Client: My target is a DNA-binding protein from Pseudomonadota, possibly just one domain of it: MKTVLFEVASLEKVMERTKAALRAGKPDKYAHVSFDSAAHMARIMTPLRWGIVEAMTGAGPLGVRELARRLGRDVSAVHADCAALVTSGVIDRTPEGKYLFPFDHVKVQFDLHARAA

My starting design is a 94-residue minibinder: DEEEEEIFLINDPDLRLVNEIYQEVMDLLKKISDKSSDSEKDDGELAAAFLTEAYRVFFEYLLEAKDDEEEQKEIIKQFLRFLREIREWLNEAQ

The predicted pose of the binder on its target:
């Protein structure tokens, strides 16, 4: 079972997490996709793009036409969303030109903190 | 915007150094993982994934700072310090 964690973390937090994982020798068993804010995550992960990730979870590599067929969506629109997801590091593109999300489970977890009173 | 990356050039000496040390660190992680027991190889792969994600987030920060060269330089300096610290630890682990 391969799990990815979508989270909100600054570059500083991501660097600290990486150092901690390397020092401990037993990091959490999740891969990460980090966004610098919840707004940034929401901007990248639109409802339609979540639909793409859901369809790709556990599915292995998929071509854009097959993915569009599974989603009932226009091929050109799905292609544009996949390209944006590749640029954001959410999904991969294979050497054969297919798209891949190599995870079986997705967790989304972040904290929002109240301002100091 | 087709010009988003022009301010931040691949030829910047400190950015080239980031790319070189990043690759060196990834190679060190691979060597350590290859010499580890089979039960420890998954930990090595996860450590490499953590570093890969940090590298990706670093470039996102650089892109968002495309109009501010001084901010870009500070981001590069911070990431260089981070990579050098990791390289030192991994060299000691060999």
């Amino acid at each position: 079972m391969k799990t990815v964690l979508f989270e909100v973390a600054s570059l500083e937090k991501v660097m600290e997490r990486t150092k901690a994982a390397l020092r401990a020798g037993k990091p959490d068993k999740y891969a990460h996709v980090s966004f610098d804010s919840a707004a940034h995550m929401a901007r990248i992960m639109t409802p339609l793009r979540w639909g793409i990730v859901e369809a790709m979870t556990g599915a292995g590599p998929l071509g854009v036409r097959e993915l569009a067929r599974r989603l009932g969506r226009d091929v050109s629109a799905v292609h544009a969303d996949c390209a944006a997801l590749v640029t954001s590091g959410v999904i991969d593109r294979t050497p054969e030109g297919k798209y891949l999300f190599p995870f079986d489970h997705v967790k989304v977890q972040f904290d929002l903190h109240a301002r100091a009173a | 915007d087709e010009e988003e990356e022009e301010i931040f050039l691949i030829n910047d000496p400190d950015l080239r150094l980031v790319n070189e040390i990043y690759q060196e660190v990834m190679d060190l992680l691979k060597k350590i993982s290859d010499k580890s027991s089979d039960s420890e190889k998954d930990d090595g792969e996860l450590a490499a994934a953590f570093l890969t994600e940090a590298y990706r987030v670093f470039f996102e920060y650089l892109l968002e700072a495309k109009d501010d060269e001084e901010e870009q330089k500070e981001i590069i300096k911070q990431f260089l310090r981070f990579l050098r610290e990791i390289r030192e630890w991994l060299n000691e682990a060999q």

How does it sit?

Consultant: Its second and third helices cover the target helix running from Leu11 to Arg23, and the second also reaches neighboring loops and a strand around target Ser34. All structures and binding effects here are computational predictions, with no experimental measurements behind them.

Client: The first round makes D43F, Y61D and F82V. Binder Asp43 pairs with target Lys29, Tyr61 packs around target Leu11, and Phe82 lies on target Met15, Thr18 and Lys19.

Consultant: It ranks far lower, with no reliable pose. Removing two aromatic rings may empty too much of the interface, but the swaps cannot be separated.

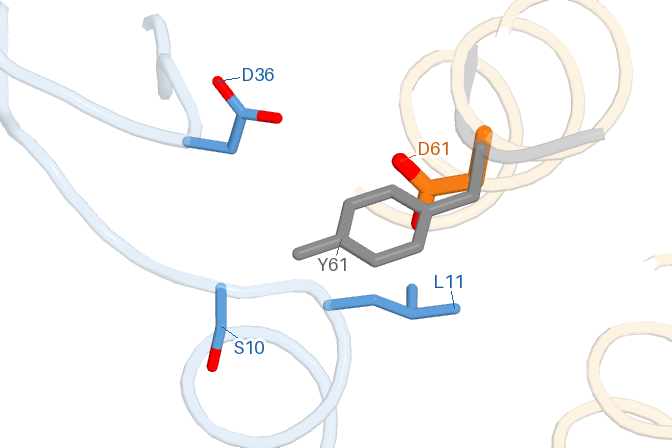
Y61D laid onto the earlier pose near target Ser10, Leu11 and Asp36, with the old side chain gray, the new one orange and target residues blue. Throughout, dashed lines are the polar contacts of just the one model drawn; the discussion ignores those that don't recur across predictions.

Client: And L46F with V57L? In the second helix, Leu46 touches target Pro27 and Val57 touches target Leu11.

Consultant: The calculation disfavors the pair. Phe46 finds no lasting contact, while Leu57 reaches target Leu11, Val14 and Asp36. Both sites may be sensitive to extra bulk.

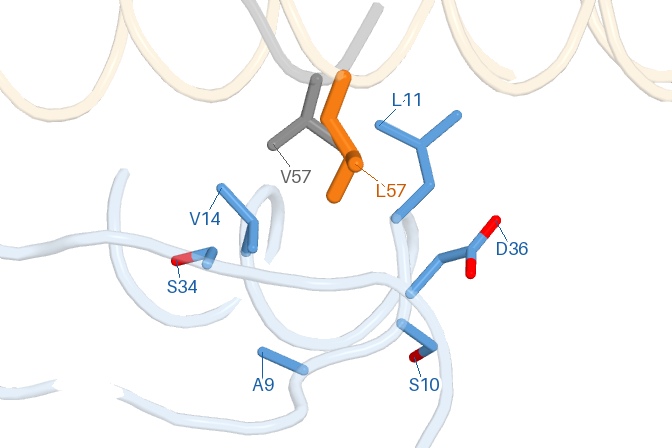
V57L beside target Leu11, Val14 and Asp36.

Client: Next come A47K, E53M and R56T. Ala47 touches target Leu22, Glu53 and Arg56 hydrogen-bond to target Ser34's backbone, and Arg56 also holds target Ser88.

Consultant: The rank is essentially unchanged. Lys47 adds target Pro27, Met53 lies against target Val33, Ser34 and Gly89, and Thr56 disengages. New packing may offset the lost hydrogen bonds. The start remains the current lead.

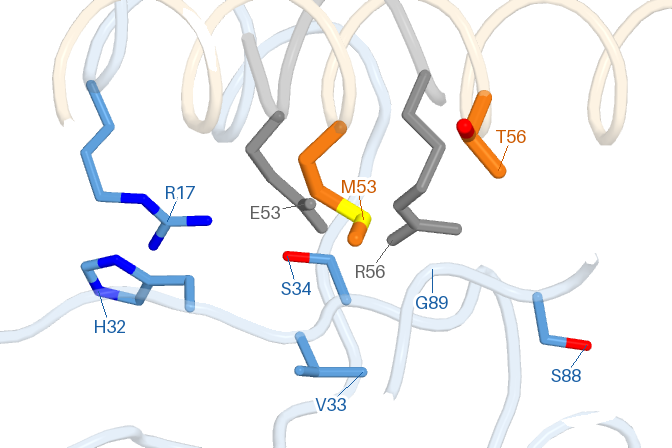
E53M and R56T near target Val33, Ser34, Ser88 and Gly89.

Client: What about F50K and E85D? Phe50 nestles among target Arg17, Thr18, Ala21 and His32, and Glu85 pairs with target Lys19.

Consultant: They are strongly disfavored, and no dependable pose emerges. Lysine probably replaces the central ring poorly, and aspartate's shorter reach may contribute.

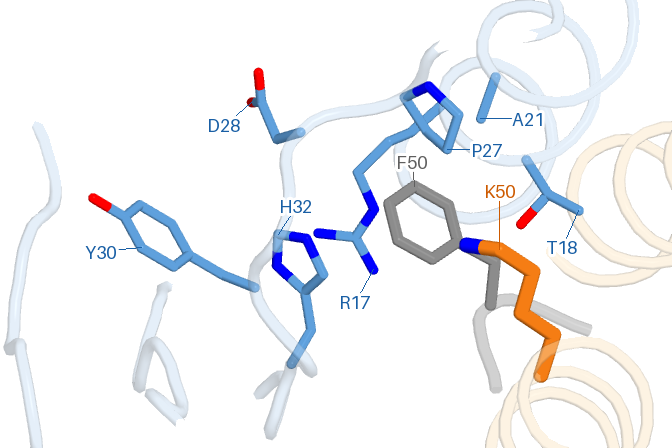
F50K laid onto the earlier pose near target Arg17, Thr18, Ala21 and His32.

Client: Consider A49N, L51Q and T52K in the second helix. Leu51 grazes target Thr18, and the other two hold no contact.

Consultant: This ranks higher and becomes the current lead. Lys52 forms a salt bridge with target Asp92, Asn49 brushes target Pro27, and Gln51 sits free. The pose shifts, moving binder Phe50 toward target Leu22. The new charge pair plausibly helps, though no swap is isolated.

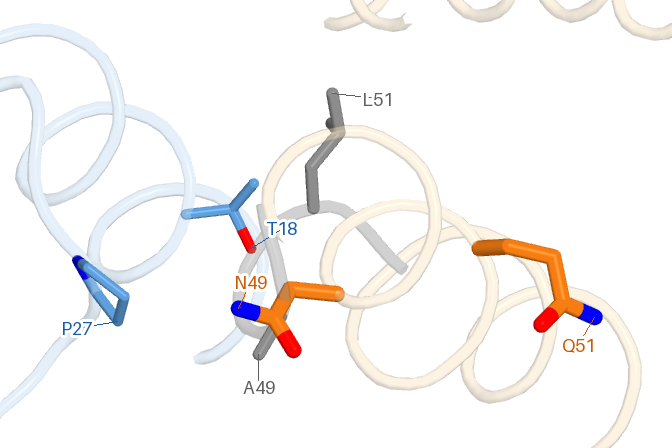
A49N and L51Q near target Thr18 and Pro27.

Client: How about D43F alone? In this pose, Asp43 has no stable partner.

Consultant: The calculation favors it, so it joins the current lead. Phe43 rests on target Gly25, binder Lys41 packs there too, and binder Asp42 makes a backbone hydrogen bond to it. Glycine leaves its backbone exposed, which probably suits a flat ring.

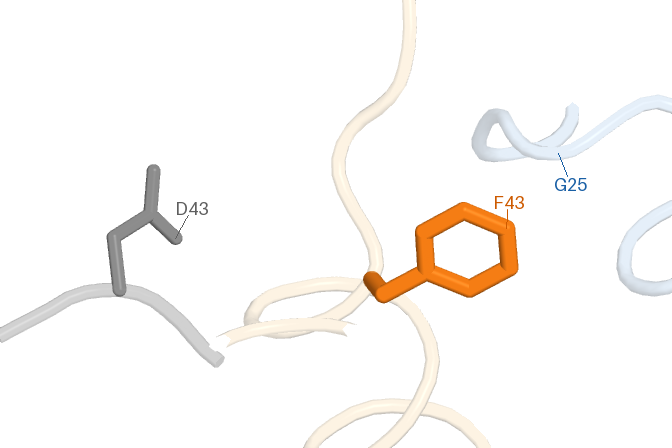
D43F at target Gly25, with the old binder laid onto the new pose.

Client: Then E40D, E45N and R56F? Loop residue Glu40 skims target Lys26, Glu45 touches target Pro27, and Arg56 now hydrogen-bonds to target Thr87's backbone.

Consultant: It ranks about level, and the current lead stays. Asp40 and Asn45 keep the old contacts, while Phe56 has no steady partner. The arginine's hydrogen bond seems dispensable.

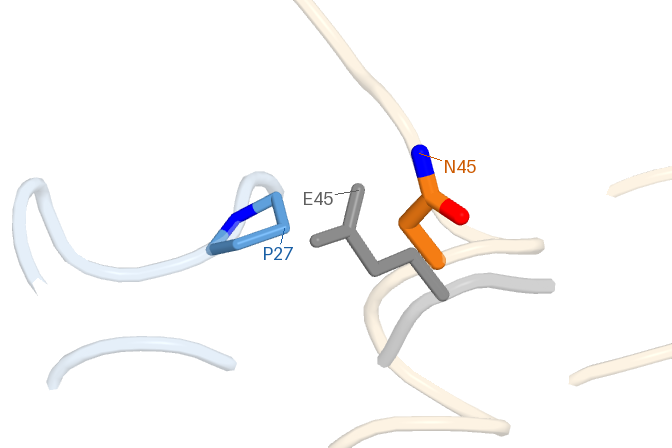
E45N beside target Pro27.

Client: What does V57L do by itself? Val57 now sits against target Val14.

Consultant: That single swap ranks far lower. Leu57 still touches Val14, but binder Phe50 loses target Leu22. The contacts explain little of so large a drop; perhaps the longer side chain disturbs how the helix seats.

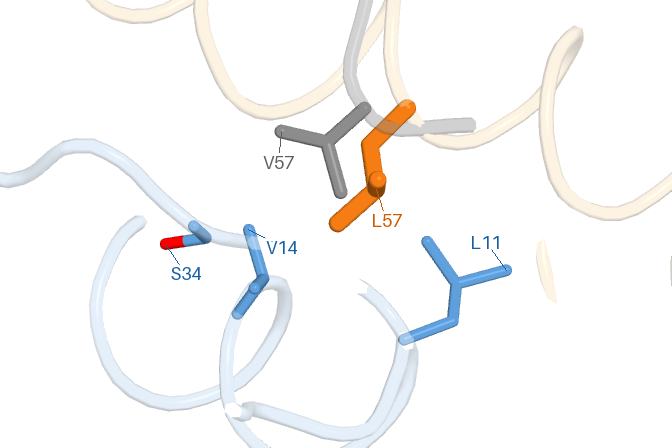
V57L near target Leu11, Val14 and Ser34.

Client: Take D42K with Y61D. Asp42 has its backbone bond to target Gly25. Tyr61 hydrogen-bonds to the backbone of target Ala9, Phe35 and Asp36, and packs against target Leu11 and His40 too.

Consultant: The calculation heavily disfavors them. Lys42 lets go, and Asp61 only grazes Leu11. Aspartate likely cannot span the tyrosine's site, and it brings negative charge toward target Asp36.

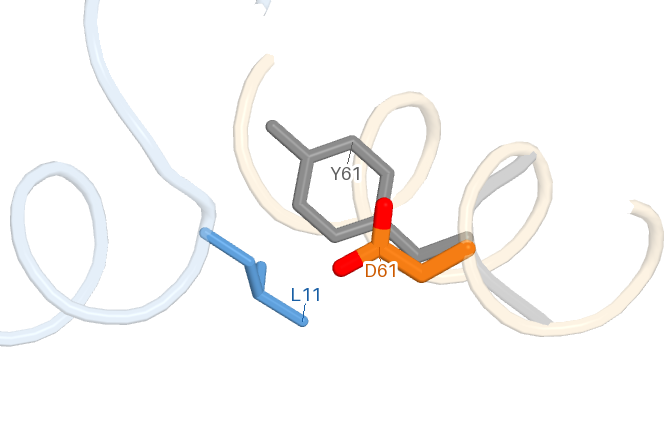
Y61D near target Leu11, with the old binder laid onto the new pose.

Client: And L46I, R56V and E85L? Leu46 fits among target Ala21, Leu22 and loop residues Gly25 to Pro27. Arg56 bonds to target Thr87, and Glu85 to target Lys19.

Consultant: This round ranks much lower. Ile46 loses Ala21, Val56 makes only glancing contact, and Leu85 cannot form the salt bridge. Since position 56 tolerates other swaps, I suspect the changes at 46 and 85.

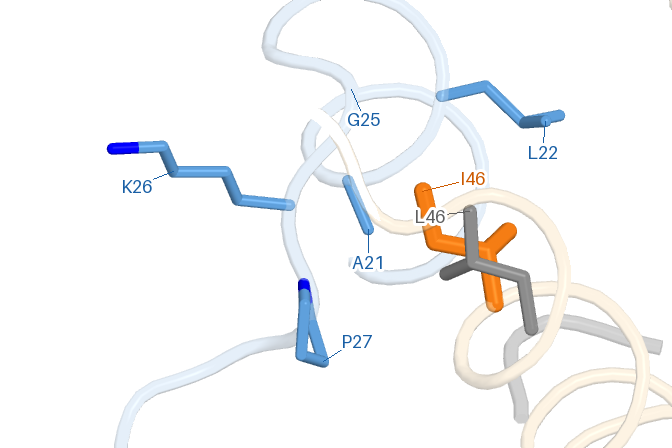
L46I among target Ala21, Leu22, Gly25, Lys26 and Pro27.

Client: How do F50W, F82E and W89N fare? Phe50 touches target Thr18 and Leu22. On the third helix, Phe82 covers target Met15, Thr18 and Lys19, and Trp89 meets target Arg23.

Consultant: They rank far below the current lead. The pose shifts and Trp50 touches more of the target, but Asn89 hardly engages. Glu82 pairs with target Lys19 while approaching the like charge of target Glu16. The new contacts apparently fail to replace the lost aromatic packing.

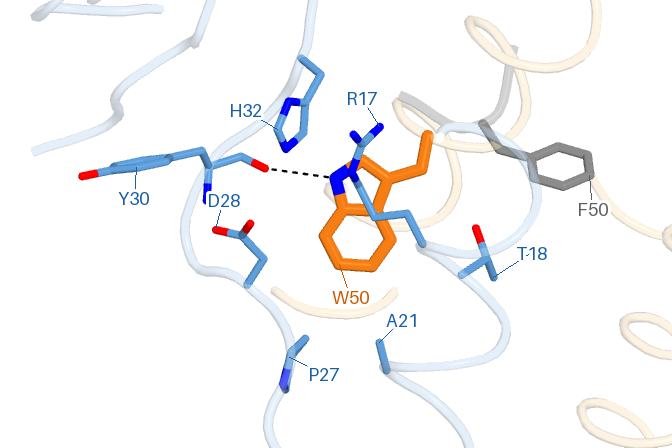
F50W near target Arg17, Thr18, Ala21 and His32, with the old binder laid onto the new pose.

Client: What of K41S and R56L? Lys41 touches target Gly25 and bonds to target Ala24's backbone, while Arg56 bonds to target Thr87's.

Consultant: The rank holds roughly steady, so neither is kept. Ser41 disengages and Leu56 brushes target Gly89. Both positions look peripheral.

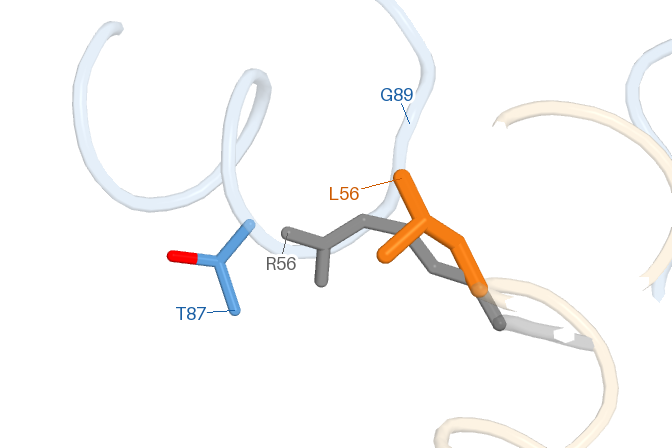
R56L near target Thr87 and Gly89.

Client: Now R56F, Y61A and I86Y. Arg56 holds target Thr87, Tyr61 fills its site by target Leu11 and Asp36, and Ile86 touches target Lys19 and Leu22.

Consultant: The set is sharply disfavored. In a shifted pose, Phe56 meets target Ser88 and Gly89, Tyr86 meets target Thr18 and Leu22, and Ala61 scarcely reaches anything. Losing the tyrosine is a likely cause, though never tested alone.

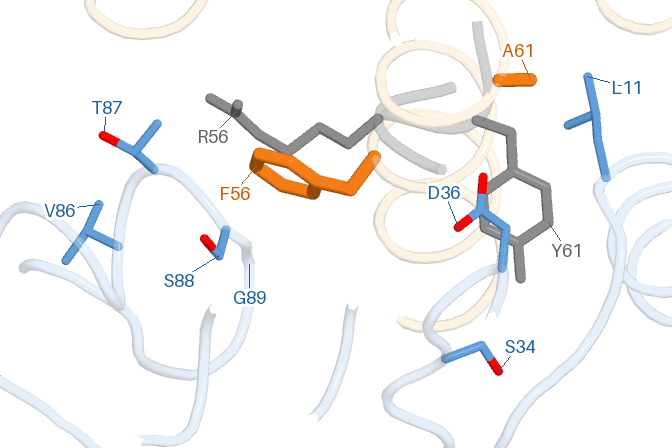
Y61A and R56F near target Leu11, Asp36, Ser88 and Gly89.

Client: What happens with F50S, E64Y and Q78S? Phe50 lies on target Thr18 and Leu22. Glu64 sits by target Asp36 and His40 and pairs with target Arg43. Gln78 skims target Leu11 and Met15.

Consultant: Together they rank far lower. The pose moves, Ser50 hydrogen-bonds to Thr18, Tyr64 keeps only Asp36, and Ser78 grazes Met15. Relieving the repulsion with Asp36 seemingly cannot repay a lost ring and salt bridge.

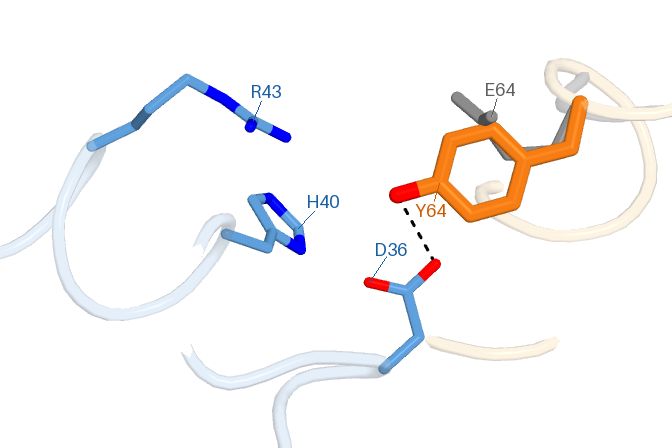
E64Y near target Asp36, His40 and Arg43, with the old binder laid onto the new pose.

Client: And E60V with W89F? Glu60 lightly touches target His40, Thr87 and Ser88, and Trp89 leans on target Arg23.

Consultant: The pair is favored and carried into the current lead. Val60 packs against Ser88, Phe89 reaches target Leu22 as well as Arg23, and binder Arg56 gains a salt bridge to target Asp92. Compact nonpolar side chains may seat better here, but either swap could be responsible.

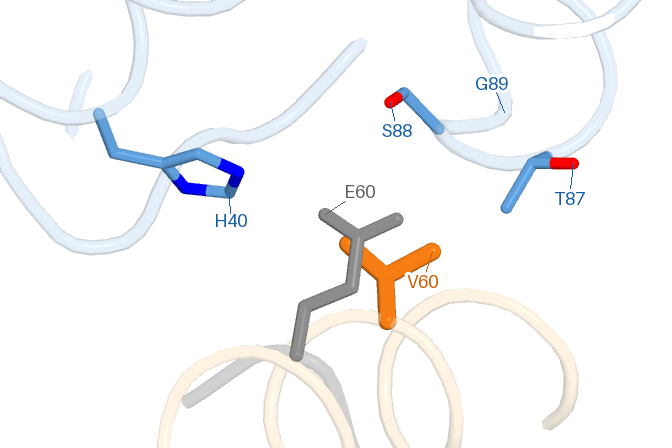
E60V near target His40, Thr87, Ser88 and Gly89.

Client: What about S33Y, L46I and Q78D? Ser33, in the first helix, has no regular contact. Leu46 lies between target Ala21 and Pro27, and Gln78 skims target Leu11 and Met15.

Consultant: This ranks lower. Tyr33 stays unengaged, Asp78 brushes Met15, and Ile46 again loses Ala21. Isoleucine's branching near the backbone may fit this spot less well.

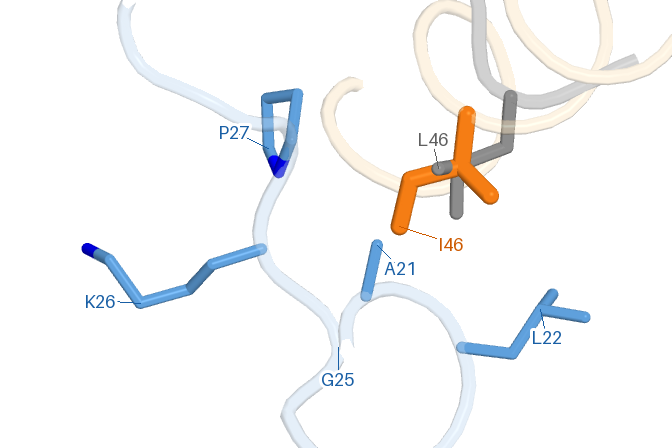
L46I beside target Ala21, Leu22 and Pro27.

Client: Which design comes out best?

Consultant: The one carrying D43F, A49N, L51Q, T52K, E60V and W89F. It ranks far above the start, with a confident predicted interface: DEEEEEIFLINDPDLRLVNEIYQEVMDLLKKISDKSSDSEKDFGELAANFQKEAYRVFFVYLLEAKDDEEEQKEIIKQFLRFLREIREFLNEAQ

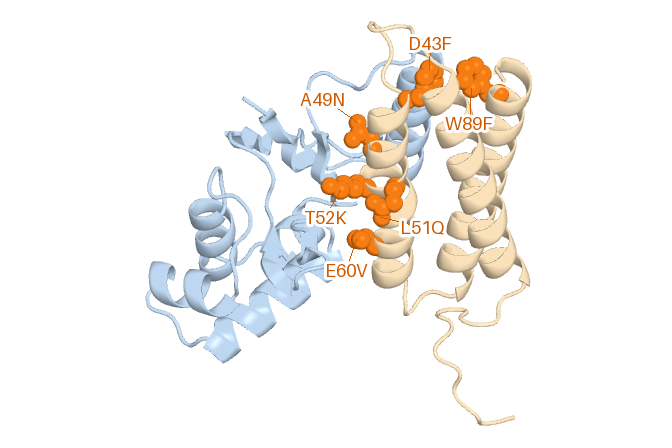
The final complex, with the target pale blue, the binder pale orange and side chains differing from the start as orange spheres.

Client: So what does this target want?

Consultant: The predictions favor nonpolar cover along its Leu11 to Arg23 helix, from binder Leu46, Phe50, Val57, Phe82, Ile86 and Phe89. They favor Tyr61 bonding to the target backbone near Asp36, Phe43 against target Gly25, and Val60 against target Ser88. Around that core, they favor keeping binder Lys52 facing target Asp92, and binder Glu64 and Glu85 facing target Arg43 and Lys19. Binder positions 41 and 56 appear more forgiving.

Avoid leucine at binder position 57, and be wary of replacing Leu46, Phe50, Tyr61, Phe82 or Glu85. Every variant changing those five ranks lower, although always with other swaps alongside.